Scientist: The target is a bacterial plasmid maintenance system antidote protein.

Target sequence: MQQSQEFMTNKLPPISPGQILLAEFMEPMGISQSKLARNIDVPVTRINNIIKHHRSITADTALRLGKYFNINPRWWMNMQDQYYLELAEDEGWEITEDRIRTFSIAS

Starting minibinder: MEIDPEKLSNEELVEEILRLAEKLAKNPEAKKRLDPGLPEIIEELKKVNGGKISEYRRRFLLWKYEMLKRIEARAQ

A model of the two together, with the target as the first chain:
């Protein structure tokens, strides 16, 4: 029982890059989805789908967001990769991991 | 020492996340599970929104802390 309660947020989902884009960049700066889409030259549906986490941030989008917000494009790619890993881990990876041996030359 | 991350201020939580990430980077087994970009993500996020917390920023920080604690536990 103690081991299963090591983290107090086990019911909270990981935060997607789209949620961060909306809550930490667009909303505080007063940037609508339409305005962002025009300024980074993409369809507005791409922005909407990223915010709703129906679409991942690709390298192309990361470059455009990085230029617009003056942030290293790798920042967006790292956020996206971490998000997917966290989702996968939440879906039972700790149980599955115990059944997989790490490759070893000596064994 | 057991830290309750929900009781930390945002500044304290950021400091603890970065401290724990640095500690884990010195352990080869833990390092394999770390995102080497996490410190940069945190530092850039601190600059956005004038440092003001949003609901999503707090949740993001709490989740990152818990992920690091999971990595720490597995490296024992």
């Amino acid at each position: 029982m103690q081991q299963s309660q090591e983290f107090m947020t086990n019911k909270l989902p990981p935060i997607s890059p789209g949620q961060i884009l909306l809550a930490e960049f667009m909303e505080p700066m007063g940037i609508s989805q339409s305005k962002l889409a025009r300024n980074i030259d993409v369809p507005v549906t791409r922005i909407n789908n990223i915010i709703k986490h129906h679409r991942s941030i690709t390298a192309d989008t990361a470059l455009r967001l990085g230029k617009y917000f003056n942030i290293n494009p790798r920042w967006w790619m790292n956020m996206q990769d971490q998000y997917y890993l966290e989702l996968a881990e939440d879906e039972g990876w700790e149980i599955t991991e115990d059944r997989i041996r790490t490759f070893s030359i000596a064994s | 020492m057991e830290i309750d991350p929900e009781k930390l201020s945002n500044e304290e939580l950021v400091e603890e996340i970065l401290r724990l990430a640095e500690k884990l980077a010195k352990n080869p087994e833990a390092k394999k599970r770390l995102d080497p970009g996490l410190p940069e993500i945190i530092e850039e996020l601190k600059k956005v929104n004038g440092g003001k917390i949003s609901e999503y920023r707090r949740r993001f920080l709490l989740w990152k802390y818990e992920m690091l604690k999971r990595i720490e536990a597995r490296a024992q």

All structures and binding effects here are computed predictions, not laboratory measurements.

The first trial is R70A+R74A, in the binder's fourth helix. R70 forms a salt bridge with target D90, and R74 with target E97. Is that a gain, a loss, or neutral for binding?

Colleague: A large predicted loss, with no reliable placement of the binder. Alanine cannot pair with these acidic residues, which probably explains it, though the two arginines' shares can't be separated.

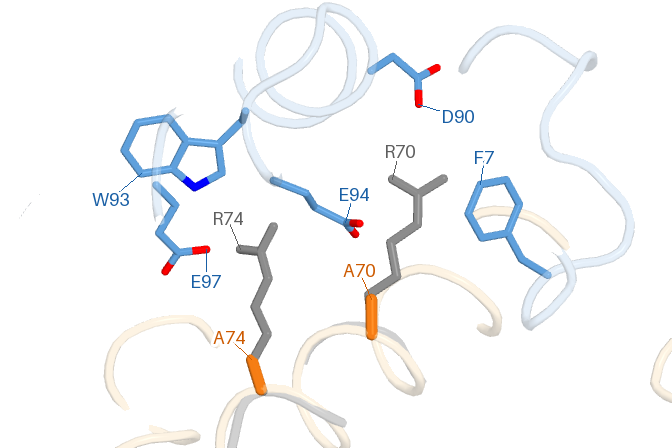
R70A+R74A overlaid on the starting pose near target D90 and E97, with old side chains gray, new ones orange and target residues blue. Each close-up shows one of several predicted models, with close polar atoms joined by dashes; the discussion ignores those that don't recur across predictions.

Scientist: Binder K64, on the same helix, forms a salt bridge with target E86. Does K64V make the binder less sticky than the reference, our best design so far?

Colleague: Yes, it's predicted to be less sticky, and its position is uncertain. Short, uncharged valine presumably leaves target E86 without its charge partner.

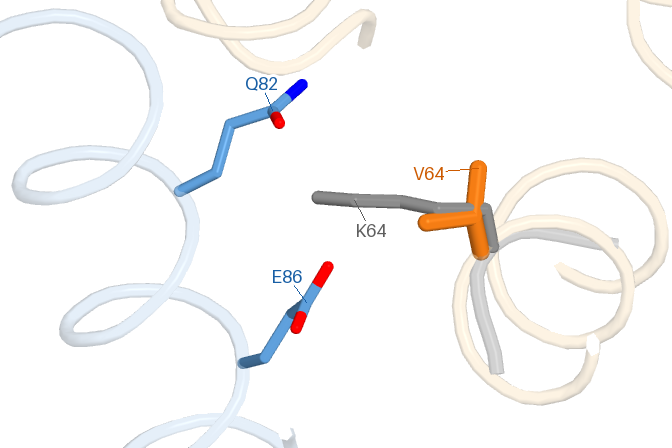
K64V overlaid on the reference pose, beside target Q82 and E86.

Scientist: Binder L38, in helix 3, has no steady target contact, while loop residue S54 hydrogen-bonds to target E24. After L38D+S54W, how well does it bind?

Colleague: Less well than before, by prediction, with no clear docking. Tryptophan may forfeit serine's bond, or aspartate may unsettle the helix.

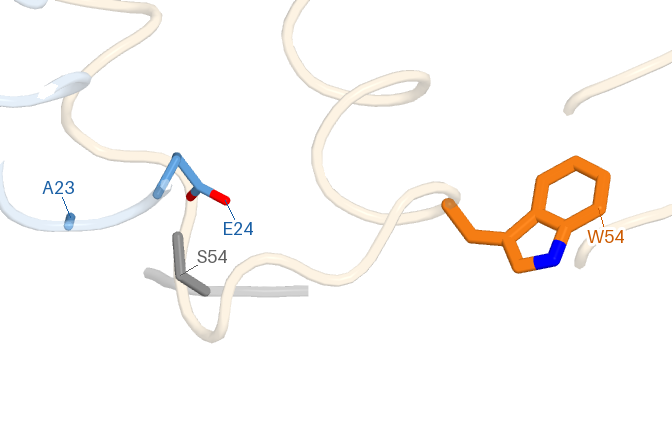
S54W overlaid on the reference pose, beside target A23 and E24.

Scientist: R33, in binder helix 2, forms a salt bridge with target E97. Any binding benefit from R33A?

Colleague: None. It's a predicted liability. The complex is poorly defined, but losing that charge pair is the likely cause.

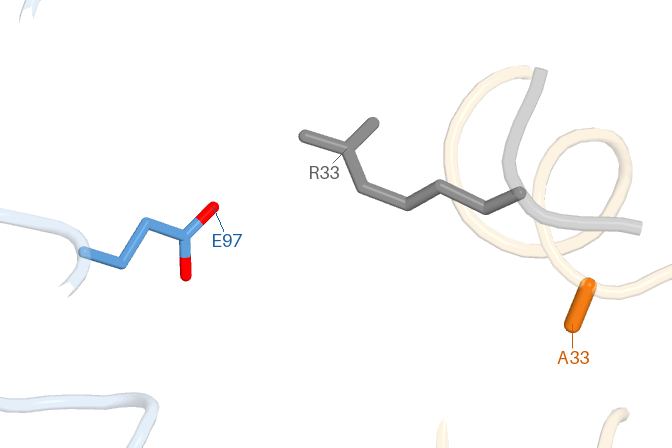
R33A beside target E97.

Scientist: L45, in binder helix 3, rests against target E24 and W75. Does L45Y bind less or more avidly than the reference?

Colleague: Less avidly in the model, which settles on no arrangement. Tyrosine may be too bulky or polar for the space leucine fills.

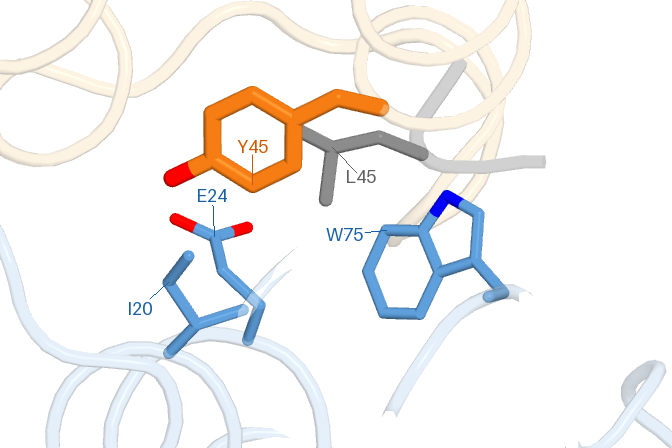
L45Y with target I20, E24 and W75.

Scientist: S54Y alone replaces the binder serine that bonds to target E24. Is binding gained or reduced?

Colleague: Predicted binding is reduced, and the new contacts are uncertain. Both variants with an aromatic residue here fare worse, suggesting that a small polar side chain suits this loop.

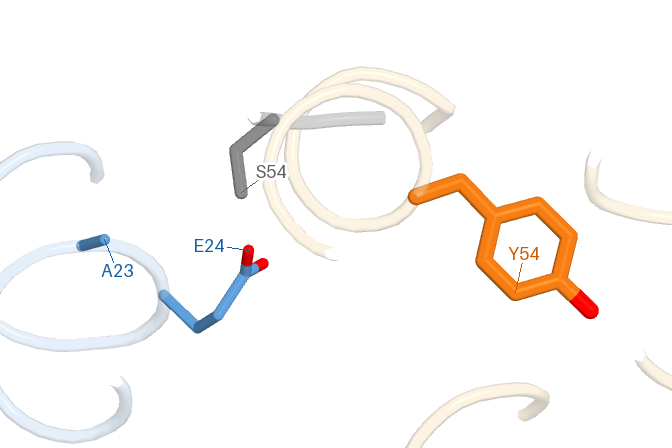
S54Y overlaid on the reference pose, near target A23 and E24.

Scientist: L45R puts a positive charge where the binder's leucine meets target E24 and W75. Gain, loss, or neutral?

Colleague: A computed loss, without a dependable structure. Despite the nearby glutamate, this position seems to prefer compact hydrophobic packing, consistent with L45Y.

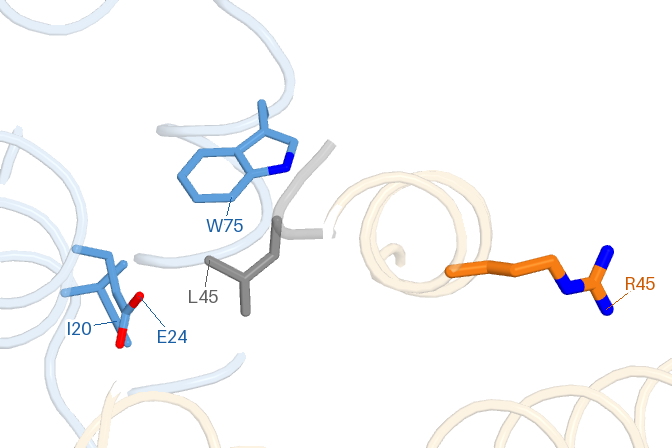
L45R overlaid on the reference pose, with target I20, E24 and W75.

Scientist: Binder loop residue D35 touches and hydrogen-bonds to target Q82, and Y56, in helix 4, lies against target I15 and A23. Is D35S+Y56F less sticky?

Colleague: Yes, less sticky by prediction, with its placement unresolved. Serine might not reach target Q82, but the loss of tyrosine's hydroxyl could also matter.

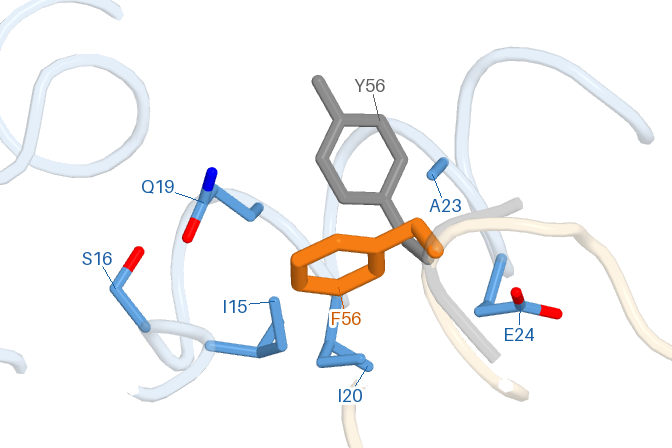
Y56F overlaid on the reference pose, near target I15, Q19 and A23.

Scientist: D35N alone keeps the shape of the binder aspartate that bonds to target Q82. How well does that bind?

Colleague: Probably less well, the model says, and it gives no trustworthy geometry. Asparagine can still hydrogen-bond, so the contacts don't explain this result.

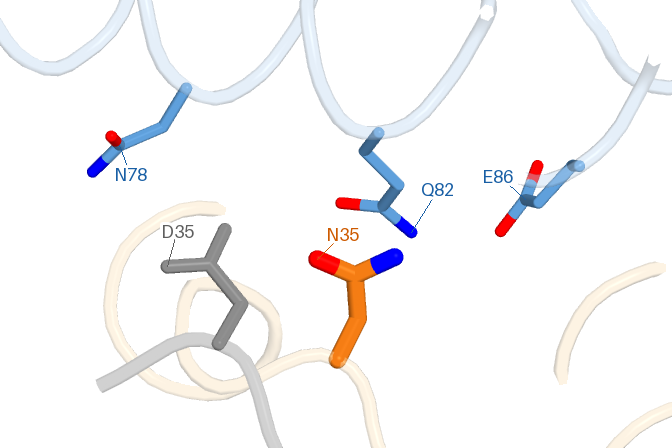
D35N with target N78, Q82 and E86.

Scientist: Binder loop residues E6 and K52 lack steady target contacts. R57, in helix 4, leans on target E24 and shares a backbone hydrogen bond with it. Any benefit from E6G+K52H+R57Y?

Colleague: None; binding is expected to suffer, and the docking is unclear. Tyrosine might crowd target E24, but no single substitution can be blamed.

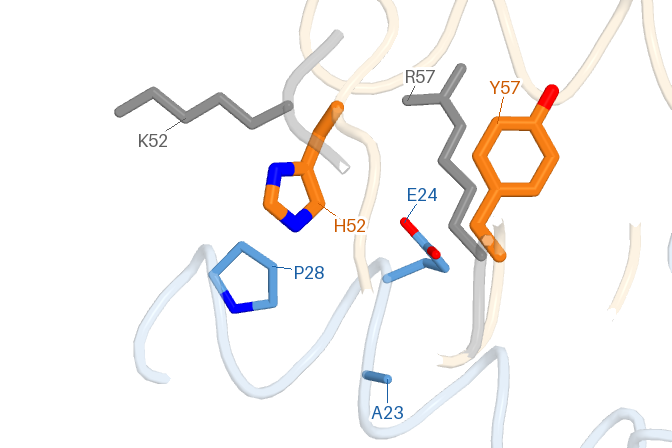
R57Y and K52H with target A23, E24 and P28.

Scientist: L38F+E44D+R57K changes binder L38, with no steady contact, E44, which touches target W75 from helix 3, and R57, beside target E24. Does it bind less or more avidly?

Colleague: Less avidly, as modelled, with no convincing fit. The shorter aspartate might lose contact with target W75, though the effects are entangled. The starting design remains the reference.

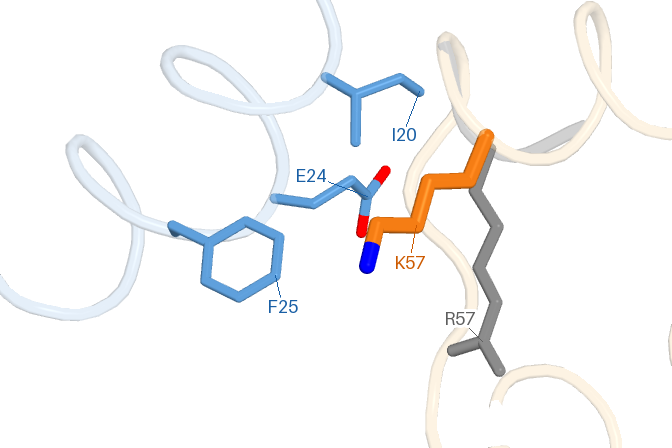
R57K overlaid on the reference pose, with target I20, E24 and F25.

Scientist: In binder helix 4, W63 contacts target P14, E86 and D90, hydrogen-bonding to E86, which binder M67 also touches. Is binding gained or reduced with W63Y+M67R?

Colleague: Gained, by a large predicted margin, and this becomes the reference. Y63 lies along target L12, P13, P14, E86 and D90, and hydrogen-bonds to D90. R67 forms a salt bridge with target E89, and binder R74 adds one with target D98, while binder V48 leaves target E24. Tyrosine plausibly fits the target's proline-containing loop while arginine complements its acidic helix, but neither substitution is isolated.

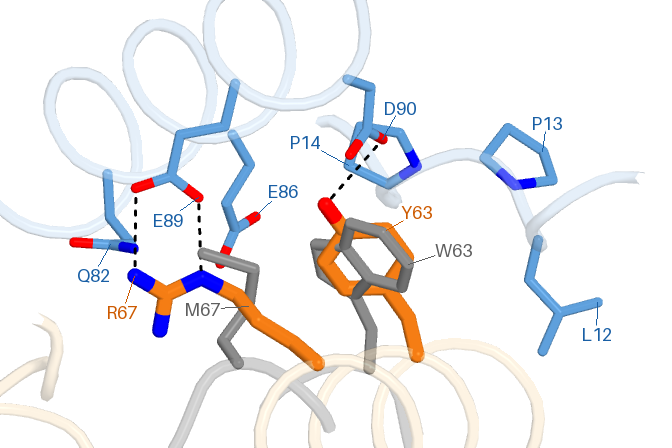
W63Y+M67R with target L12, P13, P14, E86, E89 and D90.

Scientist: Binder R74 now pairs with target E97 and D98. Would you label R74P gain, loss, or neutral?

Colleague: A predicted loss. Proline makes no steady target contact, and binder D35 ends up near the like-charged target E86. New contacts with target N78 and Q82 apparently don't make up for the missing salt bridges, and proline may also distort the helix.

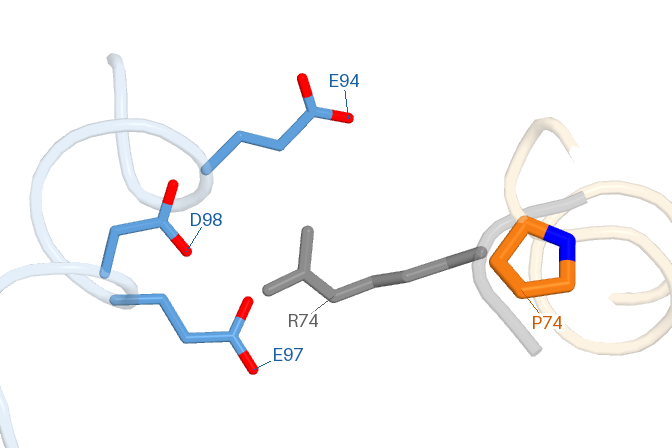
R74P with target E94, E97 and D98.

Scientist: In the reference, binder Y56 sits against target Q19 and A23. Does Y56T make it less sticky?

Colleague: No, it's predicted to be stickier, so Y56T is carried forward. Threonine keeps both contacts. Binder D35, I41 and V48 regain interactions with target Q82, N78 and E24, respectively, while binder F60 loses target M79. The smaller side chain may let its neighbours settle closer.

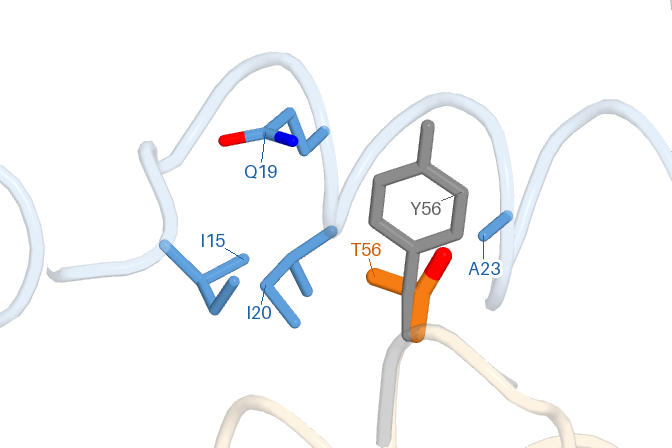
Y56T with target I15, Q19, I20 and A23.

Scientist: G37, in binder helix 3, only grazes target N78 and Q82. Binder R57 has packing, a backbone hydrogen bond and a salt bridge with target E24, while E66, in helix 4, has no steady partner. After G37N+R57G+E66L, how well does it bind?

Colleague: Better than before, by prediction, making it the new reference. N37 touches and hydrogen-bonds to target N78, G57 retains the backbone bond, and L66 just brushes target L12. Binder N49 and S54 add backbone-mediated bonds with target E24, and binder F60 recovers target M79, though the three interactions regained with Y56T disappear. The new hydrogen bonds may outweigh the lost salt bridge, but the credit belongs to the set.

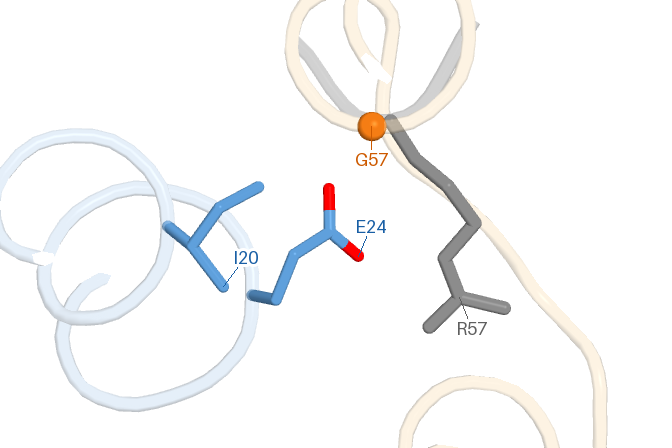
R57G with target I20 and E24.

Scientist: Binder D35 touches target Q82. I41, in helix 3, contacts target W75 and M79, with a backbone bond to W75. Binder Y63 spans target L12 to P14, E86 and D90. Any benefit from D35N+I41E+Y63R?

Colleague: No predicted benefit and no real harm, so the reference stays. N35 still touches target Q82. E41 keeps the backbone bond and target M79 but loses the packing against W75. R63 holds the target loop, bonds to its L12 backbone and forms salt bridges with target E86 and D90. Gains and losses may cancel.

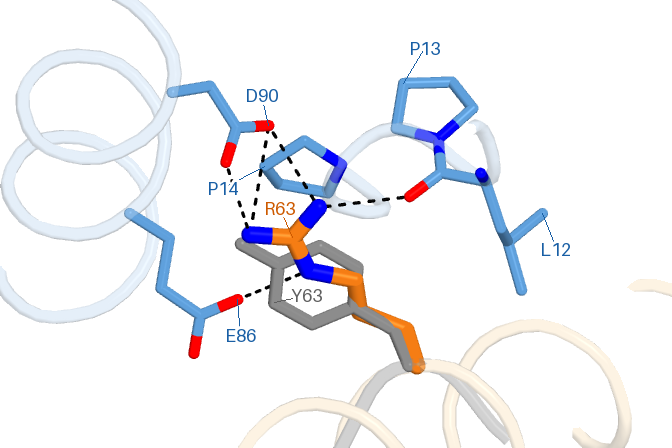
Y63R with target L12, P13, P14, E86 and D90.

Scientist: P5, in a binder loop, has no steady target contact. Does P5Y bind less or more avidly?

Colleague: About equally avidly in the model, and it isn't kept. Tyrosine finds no lasting partner either, which probably explains why.

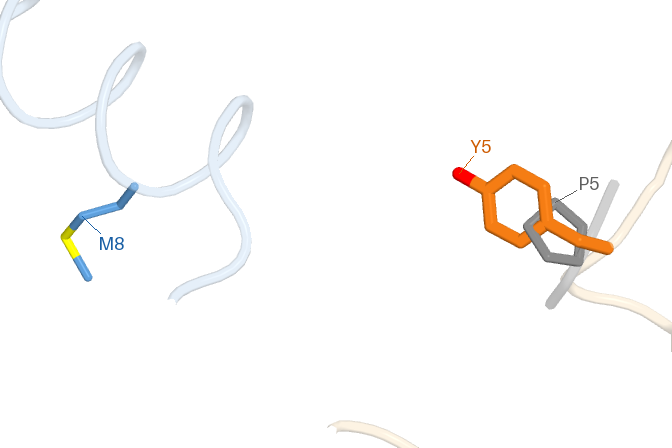
P5Y with target M8.

Scientist: Which design is best overall?

Colleague: The one carrying G37N+Y56T+R57G+W63Y+E66L+M67R. It has a confidently modelled interface and is predicted to bind far better than the start.

Final sequence: MEIDPEKLSNEELVEEILRLAEKLAKNPEAKKRLDPNLPEIIEELKKVNGGKISETGRRFLLYKYLRLKRIEARAQ

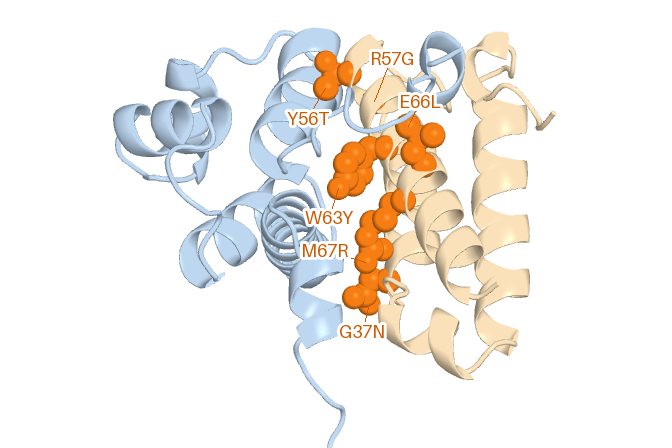
The final complex, with the target pale blue, the binder pale orange and side chains that differ from the start as orange spheres.

Scientist: What does this target want from a binder?

Colleague: The predictions favor positive side chains at binder positions 33, 64, 67, 70 and 74, facing the acidic target residues E86, E89, D90 and E97. Hydrophobic binder residues I41, L45, V48 and F60 cover the patch around target I20, F25, W75 and M79. Tyrosine at binder 63 links the target's loop to its acidic helix, and arginine there is tolerated in one combination. Near target A23 and E24, the favored design has small residues, S54, T56 and G57, while its N37 offers a hydrogen bond to target N78.

The predictions argue against stripping positive charge opposite the acidic stretch, putting tyrosine or arginine at binder 45, or placing an aromatic ring at 54. Replacing binder D35 also calls for caution, since its effect may depend on the surrounding substitutions.